The binder covered a surface of short strands and loops on a bacterial lipoyl-binding domain-containing protein. This surface offered a strand edge for backbone pairing and, beside it, a patch of methionine, tyrosine and aliphatic side chains. Every structure and binding effect described here was computed, not measured.

Target sequence: MHSTVSRVAVEVGDSVKAGDVVIVLEAMKMEYTVTSPYAGVVTGLPAAEGSTVEGGAILAVIEEKDEQ

Starting minibinder, 94 residues: SNPSRLEIGLGPEGFMQQIILPNFSKKIEESDDPDLMLILVKKRLEEVRKNMIEDIKEEVKSEKERKRLIKETKEQAKIVSKKLEKVAEKKKNQ

This is the structural model for those sequences.
Amino acid sequence: MHSTVSRVAVEVGDSVKAGDVVIVLEAMKMEYTVTSPYAGVVTGLPAAEGSTVEGGAILAVIEEKDEQ
Amino acid sequence: SNPSRLEIGLGPEGFMQQIILPNFSKKIEESDDPDLMLILVKKRLEEVRKNMIEDIKEEVKSEKERKRLIKETKEQAKIVSKKLEKVAEKKKNQ
């Protein structure tokens, strides 16, 4: 599957909350928001804004925060 | 502490569960007519399923791996379809 990363809304090291937009993906003539499912820290963003990504590609890595 | 690590990706399960399902659920939840919106998103889901299968057929050279990924894509589309039905029912009852 060929998709385009049309926007990267965060940077590695950013804190995110559940539902925060991380990436906007364009695929099959539609835009899809890629959101975080939980509060965490962005630890990886392998795909660059404007790049084309293929099936199986990793778009983002999020680590859940340790909250005491 | 015990941090969980999540990779958001474009495999059949990841794309269907982590990208398609939340996006289509939001459309239903924001709709004034959840029955109509369910019909529209199911039609779109069928288009997504077909496009993913077409891409697998074109890009994956191993016959065994093609069959596996196509089967997984069909299974994930069915799971997402049922979850979207539950979203629409919940919206109607609010």
């Amino acid at each position: 599957m060929h998709s385009t990363v049309s926007r990267v809304a965060v940077e590695v090291g950013d804190s995110v909350k559940a539902g925060d937009v991380v990436i906007v993906l364009e695929a099959m003539k539609m835009e899809y928001t890629v959101t975080s499912p939980y509060a965490g820290v962005v630890t990886g963003l392998p795909a660059a804004e404007g790049s084309t990504v293929e099936g199986g590609a990793i778009l983002a890595v999020i680590e859940e925060k340790d909250e005491q | 502490s015990n941090p969980s690590r999540l990779e958001i990706g474009l495999g059949p399960e990841g794309f269907m569960q982590q990208i398609i399902l939340p996006n289509f659920s939001k459309k239903i939840e924001e709709s004034d007519d959840p029955d109509l919106m369910l019909i529209l998103v199911k039609k779109r889901l069928e288009e997504v399923r077909k496009n993913m299968i077409e891409d697998i057929k074109e890009e994956v050279k191993s016959e065994k791996e093609r069959k596996r990924l196509i089967k997984e894509t069909k299974e994930q589309a069915k799971i997402v379809s049922k979850k979207l039905e539950k979203v629409a029912e919940k919206k109607k009852n609010q």

The binder's strand and the loop after it, from Ser4 to Leu10, made backbone hydrogen bonds along the target between Gly56 and Glu64. Its first helix lay over target Tyr32, Thr33 and Val34, while its second met target Met1, Met28 and Met30. Each variant was made from, and compared with, the best design so far, called the template.

## Variant 1: S1Q

S1Q was a predicted loss for binding. At the binder's N-terminus, Ser1 had hydrogen-bonded to target Asp66, whereas glutamine found no lasting partner, perhaps because its longer side chain was harder to hold in place. Binder Glu59 gained packing against target His2, but the mutation was dropped.

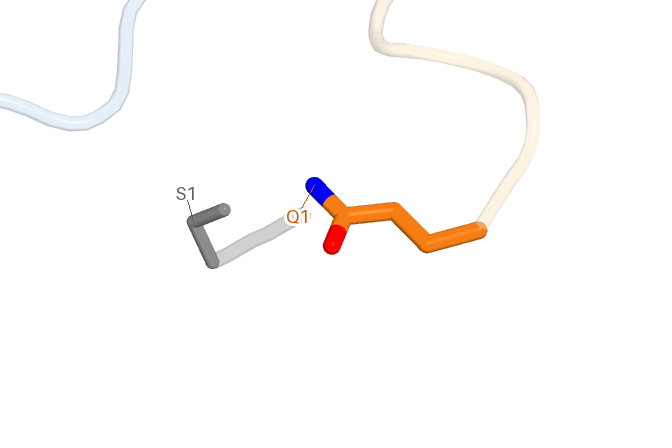
S1Q, with the old binder laid onto the new pose, the old side chain gray and the new one orange; target residues, blue in close-ups, are too distant to appear here. Dashes in these pictures mark polar contacts in a single prediction; the text goes by what most predictions agree on, which may be fewer bonds.

## Variant 2: L6Y/I19F

If L6Y/I19F were made, binding would be expected to suffer severely. Binder Leu6, on the strand, had rested against target Pro37 and Tyr38, and Ile19, on the first helix, against target Tyr32 and Val34. The variant could not be placed reliably on the target. Aromatic rings may have been too bulky here, though neither mutation could be blamed individually.

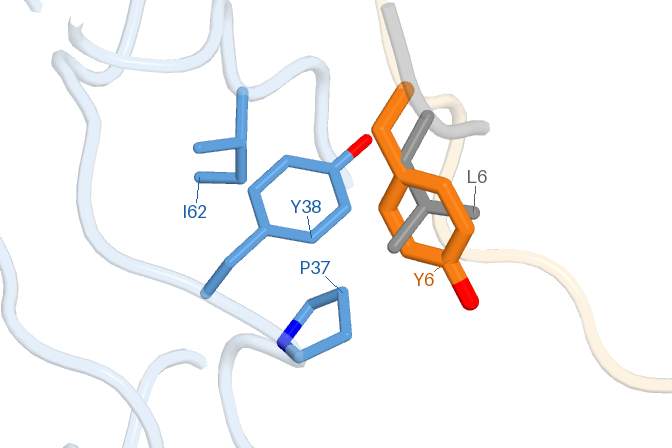
L6Y beside target Pro37, Tyr38 and Ile62.

## Variant 3: F15V/N23Y

Think of F15V/N23Y as a large downgrade to predicted binding. On the binder's first helix, Phe15 had touched target Met1 and Met28, while Asn23 had packed against target Tyr32 and hydrogen-bonded to the backbone and side chain of Thr33. No dependable binding mode remained. Shrinking the ring beside the methionines, removing the hydrogen-bonding amide, or both could have been responsible.

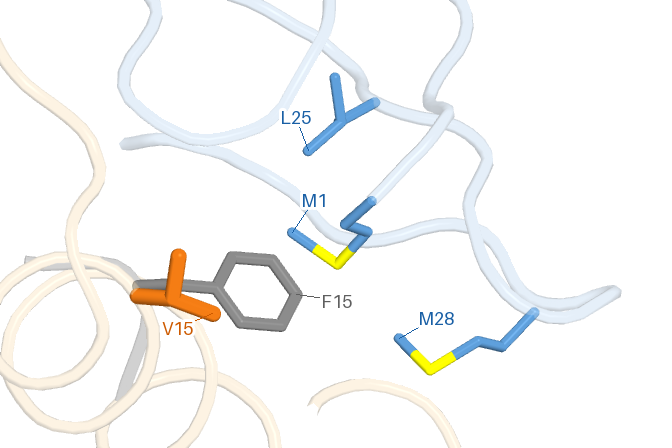
F15V laid onto the earlier design's pose, with target Met1, Leu25 and Met28.

## Variant 4: R44K

R44K came out as a loss for modelled binding. Arg44, on the binder's second helix, had lain against target Met30. Lysine kept that contact and the positive charge, and even added a hydrogen bond to the backbone of target Met28. The contacts therefore did not explain the loss, a reminder that an extra hydrogen bond need not improve a design.

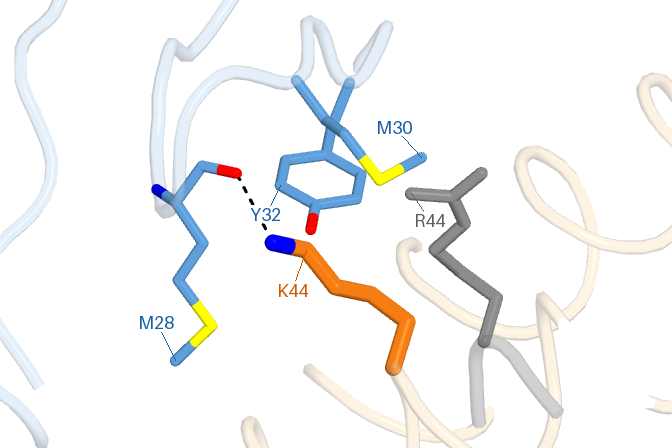
R44K near target Met28, Met30 and Tyr32.

## Variant 5: I20M/D55L

With I20M/D55L, binding was predicted to be badly compromised. Ile20, on the binder's first helix, had leaned on target Tyr32. Asp55, on the second, had packed against target Met1 and hydrogen-bonded to its backbone. The variant's position on the target was uncertain. Methionine is more flexible than isoleucine, and a leucine side chain cannot hydrogen-bond, so either change might have contributed.

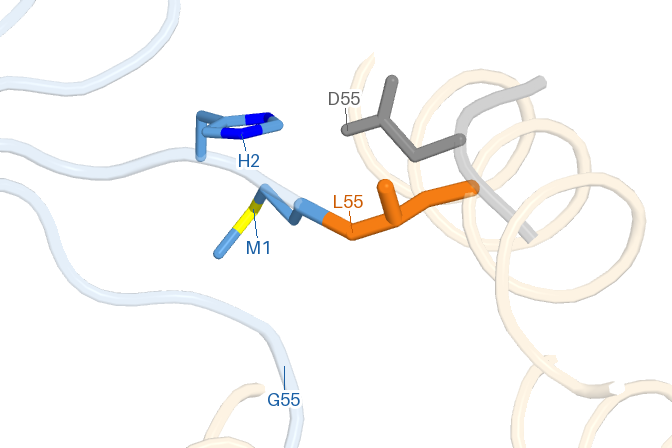
D55L with target Met1, His2 and Gly55.

## Variant 6: I20N

I20N amounted to a steep downgrade in computed binding. Where binder Ile20 had offered a nonpolar surface to target Tyr32, asparagine offered a polar amide, and no convincing complex formed. Because this mutation came alone, it showed that position 20 was sensitive, probably through its hydrophobic packing against the tyrosine.

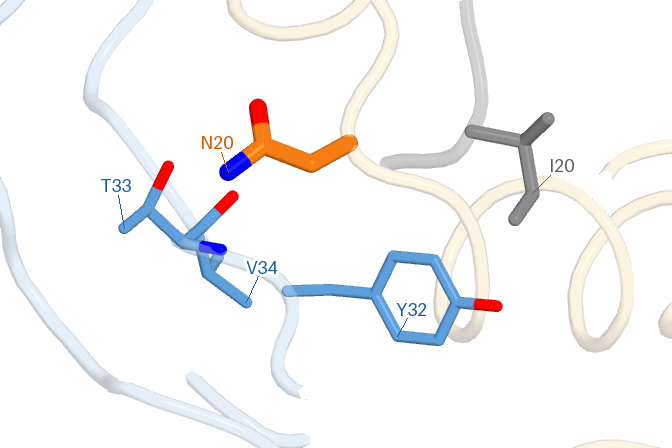
I20N laid onto the earlier design's pose, with target Tyr32, Thr33 and Val34.

## Variant 7: F15I/D55Y

F15I/D55Y was a heavy loss for predicted binding. Binder Phe15 and Asp55 had reached target Met1 from different helices, and with both replaced the model gave no trustworthy arrangement. Each position had now featured in two large losses, but always with a second mutation, so their separate importance stayed unresolved.

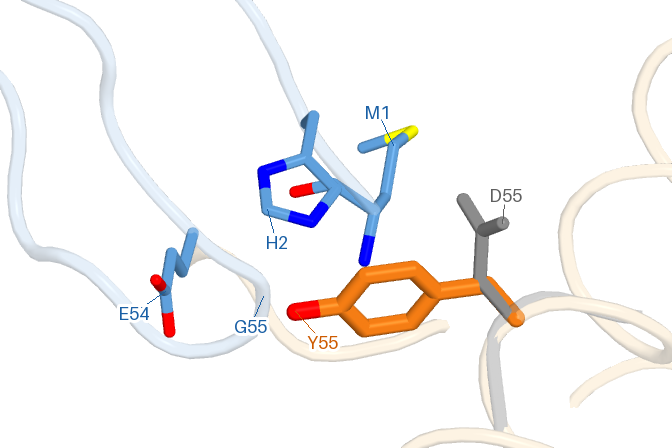
D55Y laid onto the earlier design's pose, with target Met1, His2, Glu54 and Gly55.

## Variant 8: S4N

If S4N were made, binding would be expected to stay much the same. Ser4, on the binder's strand, had held target Glu64 through both backbone pairing and an additional hydrogen bond. Asparagine kept only the pairing, which suggested that the other bond contributed little. The starting design remained the template.

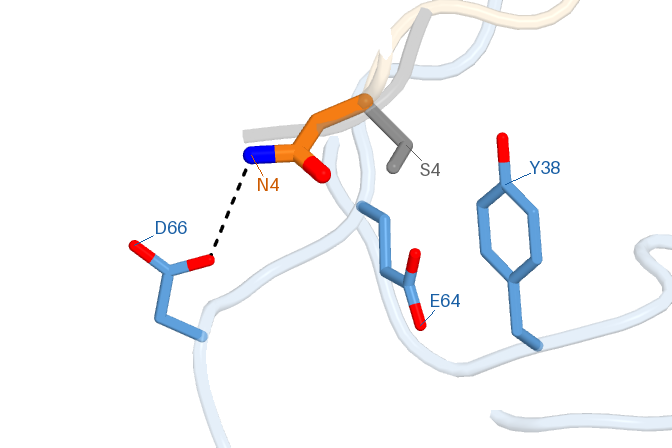
S4N beside target Tyr38, Glu64 and Asp66.

## Variant 9: G11T

Think of G11T as an upgrade to predicted binding. In the loop after the binder's strand, glycine and threonine alike only grazed target Gly56. The differences lay elsewhere: binder Phe15 gained packing against target Leu25 and Tyr32, while binder Asp55 lost its hydrogen bond to the backbone of target Met1. Threonine allows fewer backbone conformations than glycine, so it may have steadied the loop and adjusted how the first helix sat. This variant became the template.

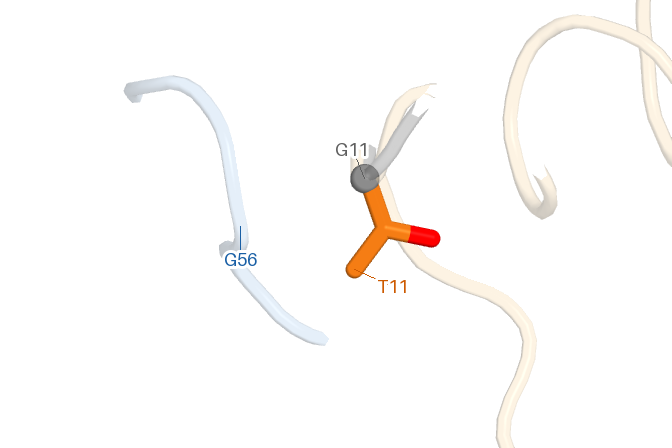
G11T next to target Gly56.

## Variant 10: L10I

L10I was a major loss for computed binding. In the same binder loop, Leu10 had nestled among target Met1, Val53, Gly55 and Leu59, with its backbone bonded to target Gly56 and Ala57. The isoleucine variant had no well-defined placement. The two residues are equal in size, but isoleucine branches closer to the backbone, so shape apparently mattered as well as hydrophobicity.

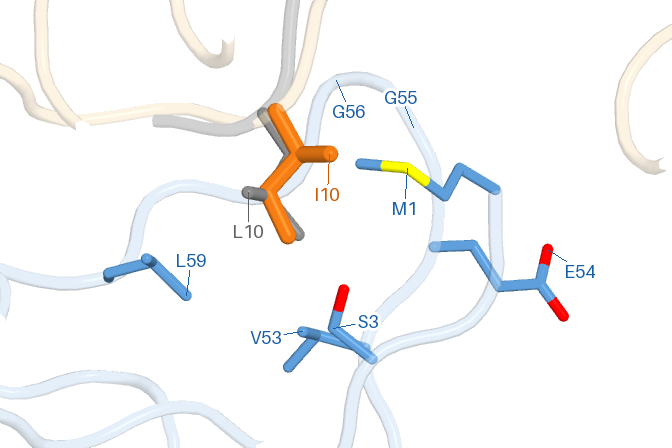
L10I among target Met1, Val53, Gly55, Gly56 and Leu59.

## Variant 11: L10Y/N51L

With L10Y/N51L, modelled binding was severely compromised. Binder Tyr10 kept the backbone bonds and most of leucine's neighbours, trading target Gly55 for packing and a hydrogen bond with target Ser3. On the binder's second helix, Leu51 touched target Met28 as asparagine had. Meanwhile, binder Phe15 lost contact with target Met1. The larger tyrosine may have disturbed the packing around that methionine, although its effect could not be separated from that of N51L.

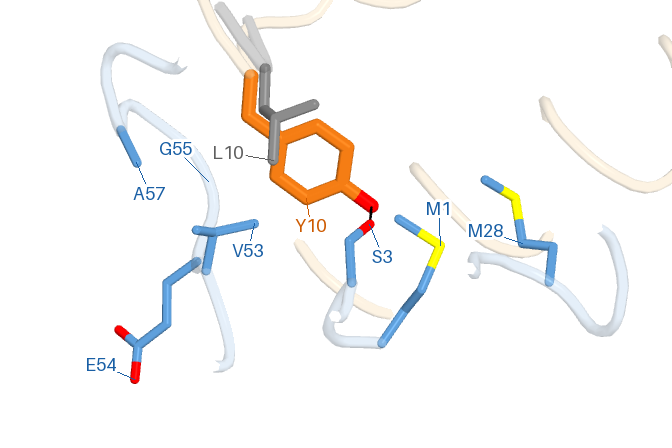
L10Y with target Met1, Ser3, Val53, Gly55 and Ala57.

## Variant 12: S4A/R44K

S4A/R44K was a downgrade to predicted binding. Binder Ala4 kept the backbone pairing with target Glu64 and added packing there, while Lys44 still met target Met30. Elsewhere, binder Ser1 gained a hydrogen bond to target Asp66, and binder Glu59 lost one to target His2. The result agreed with the earlier loss from R44K alone but left the effect of alanine unknown.

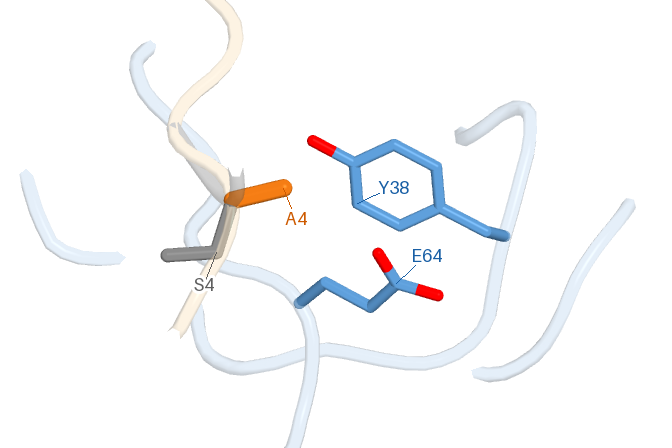
S4A beside target Tyr38 and Glu64.

## Variant 13: N51F

N51F was binding-neutral in the predictions. Phenylalanine took over asparagine's contact with target Met28. Binder Asp55 recovered its hydrogen bond to the backbone of target Met1 as binder Glu59 lost its own, and binder Phe15 gave up target Leu25 and Tyr32. These shifts may have roughly cancelled, and the template still carried only G11T.

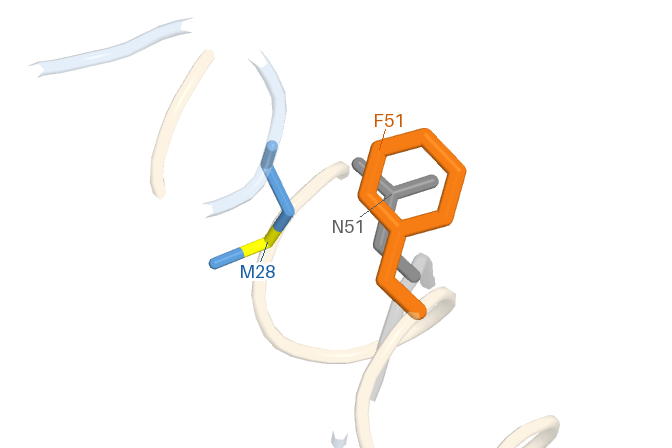
N51F against target Met28.

## Variant 14: S4N/G9N

If S4N/G9N were made, binding would be expected to improve. Both mutations lay on the binder's strand. Asn4 kept the backbone pairing with target Glu64 and also packed against it. Gly9 had only brushed target Ala57, Ile58 and Leu59, whereas Asn9 settled against Ile58, and neighbouring binder Leu10 gained packing with target Gly56.

Replacing glycine may have both added contact surface and stiffened the strand. However, S4N had been neutral only on an earlier template, and G9N was never tried alone, so the credit belonged to the pair. Both joined G11T in the template.

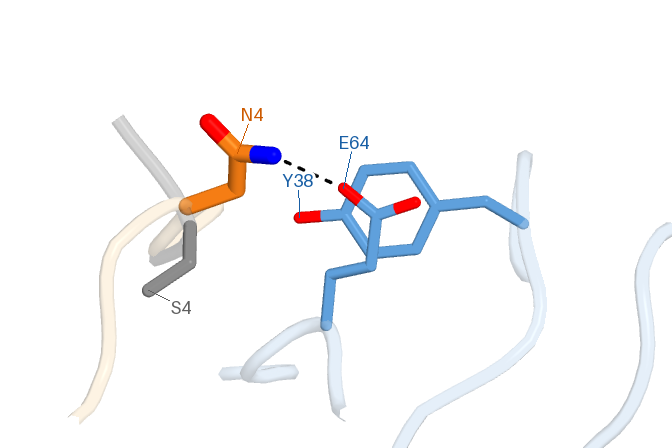
S4N with target Tyr38 and Glu64.

## Variant 15: L6V

Think of L6V as a neutral mutation for predicted binding. Binder Val6 preserved the packing with target Pro37 and Tyr38 and the backbone pairing with target Ile62. It added packing against Ile62 and a hydrogen bond from its backbone to Tyr38, without evident benefit. A smaller aliphatic residue suited to strands seemed acceptable here, but the template kept leucine.

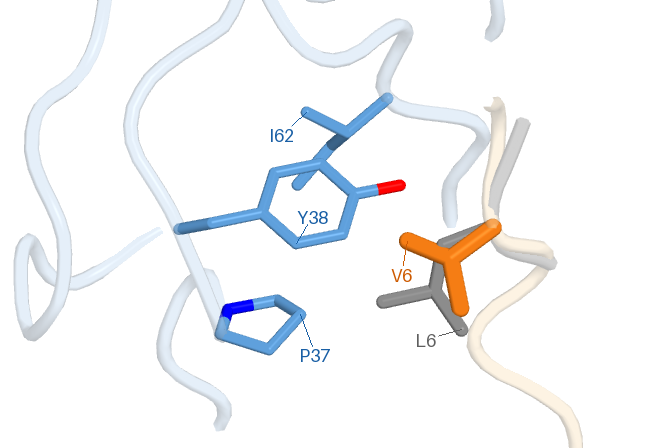
L6V beside target Pro37, Tyr38 and Ile62.

## Variant 16: N51F

On the newer template, N51F was again computed to be binding-neutral. Binder Phe51 lay against target Met28 as Asn51 had, and binder Asp55 again recovered its bond to the backbone of target Met1. Similar results on two templates suggested that this position had room for a ring but gained little from one. The mutation was not kept.

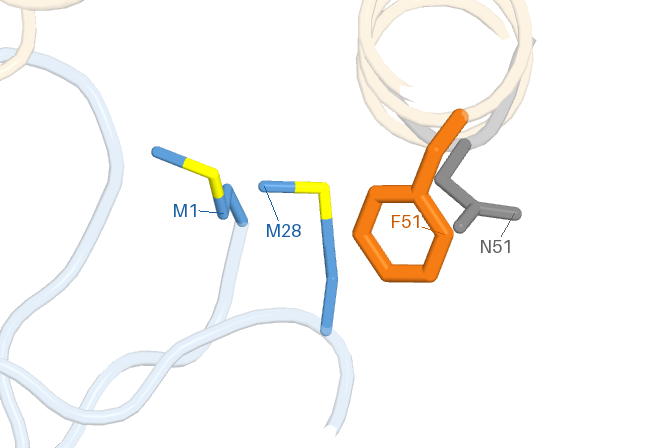
N51F near target Met1 and Met28.

## Variant 17: P3K/M37E

With P3K/M37E, predicted binding was essentially untouched. Pro3, in the binder's N-terminal loop, had made no persistent contact, and lysine only skimmed target Glu64 and Asp66 despite their opposite charge. Position 37, on the binder's second helix, engaged the target with neither side chain. Both sites were probably too peripheral to matter much, and the template stayed unchanged.

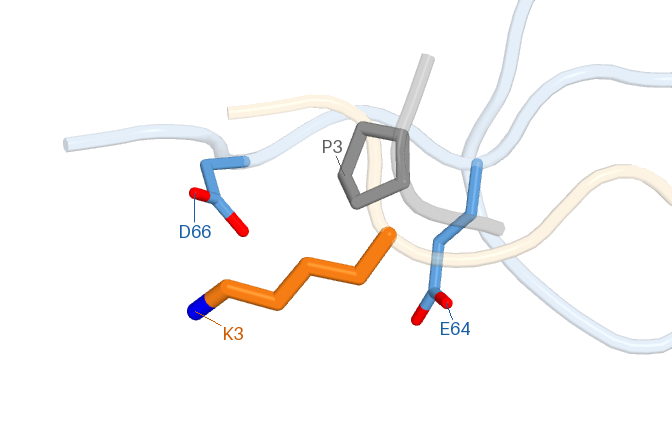
P3K near target Glu64 and Asp66.

## The resulting design and the target's preferences

The best design carried S4N/G9N/G11T. It was predicted to bind far better than the starting binder, and its interface was modelled with confidence.

Final sequence: SNPNRLEINLTPEGFMQQIILPNFSKKIEESDDPDLMLILVKKRLEEVRKNMIEDIKEEVKSEKERKRLIKETKEQAKIVSKKLEKVAEKKKNQ

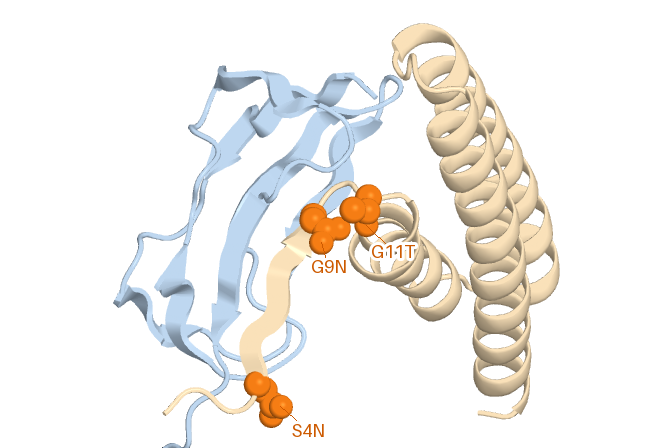
The whole final complex, with the target pale blue, the binder pale orange and the side chains that differ from the start shown as orange spheres.

The predictions favored a binder whose backbone paired with the target from Gly56 to Glu64, supported by aliphatic side chains. These were leucine or valine at binder position 6 against target Pro37 and Tyr38, Ile8 (never varied) against target Val34 and Ala60, and especially Leu10 among target Met1, Val53 and Leu59. Both improvements included replacing a glycine beside binder Leu10: threonine at position 11, and asparagine at position 9 together with Asn4.

On the binder's helices, the predictions favored hydrophobic Ile20 against target Tyr32, and arginine over lysine at position 44 against target Met30. Aromatic Phe15 and acidic Asp55 at target Met1, aliphatic Ile19 at target Tyr32 and Val34, and the Asn23 amide at target Thr33 also seemed worth keeping, though that evidence came only from paired mutations. Binder positions 3, 37 and 51 tolerated the replacements tried without benefiting.

The single changes the predictions most disfavored were isoleucine at binder position 10 and polar asparagine at position 20, with smaller penalties for glutamine at position 1 and lysine at position 44. Every pair that introduced an aromatic ring at position 6, 10, 19, 23 or 55 also fared far worse. Overall, predicted binding was best served by preserving the existing hydrophobic fit and placing modest side chains along the strand and the loop that followed it.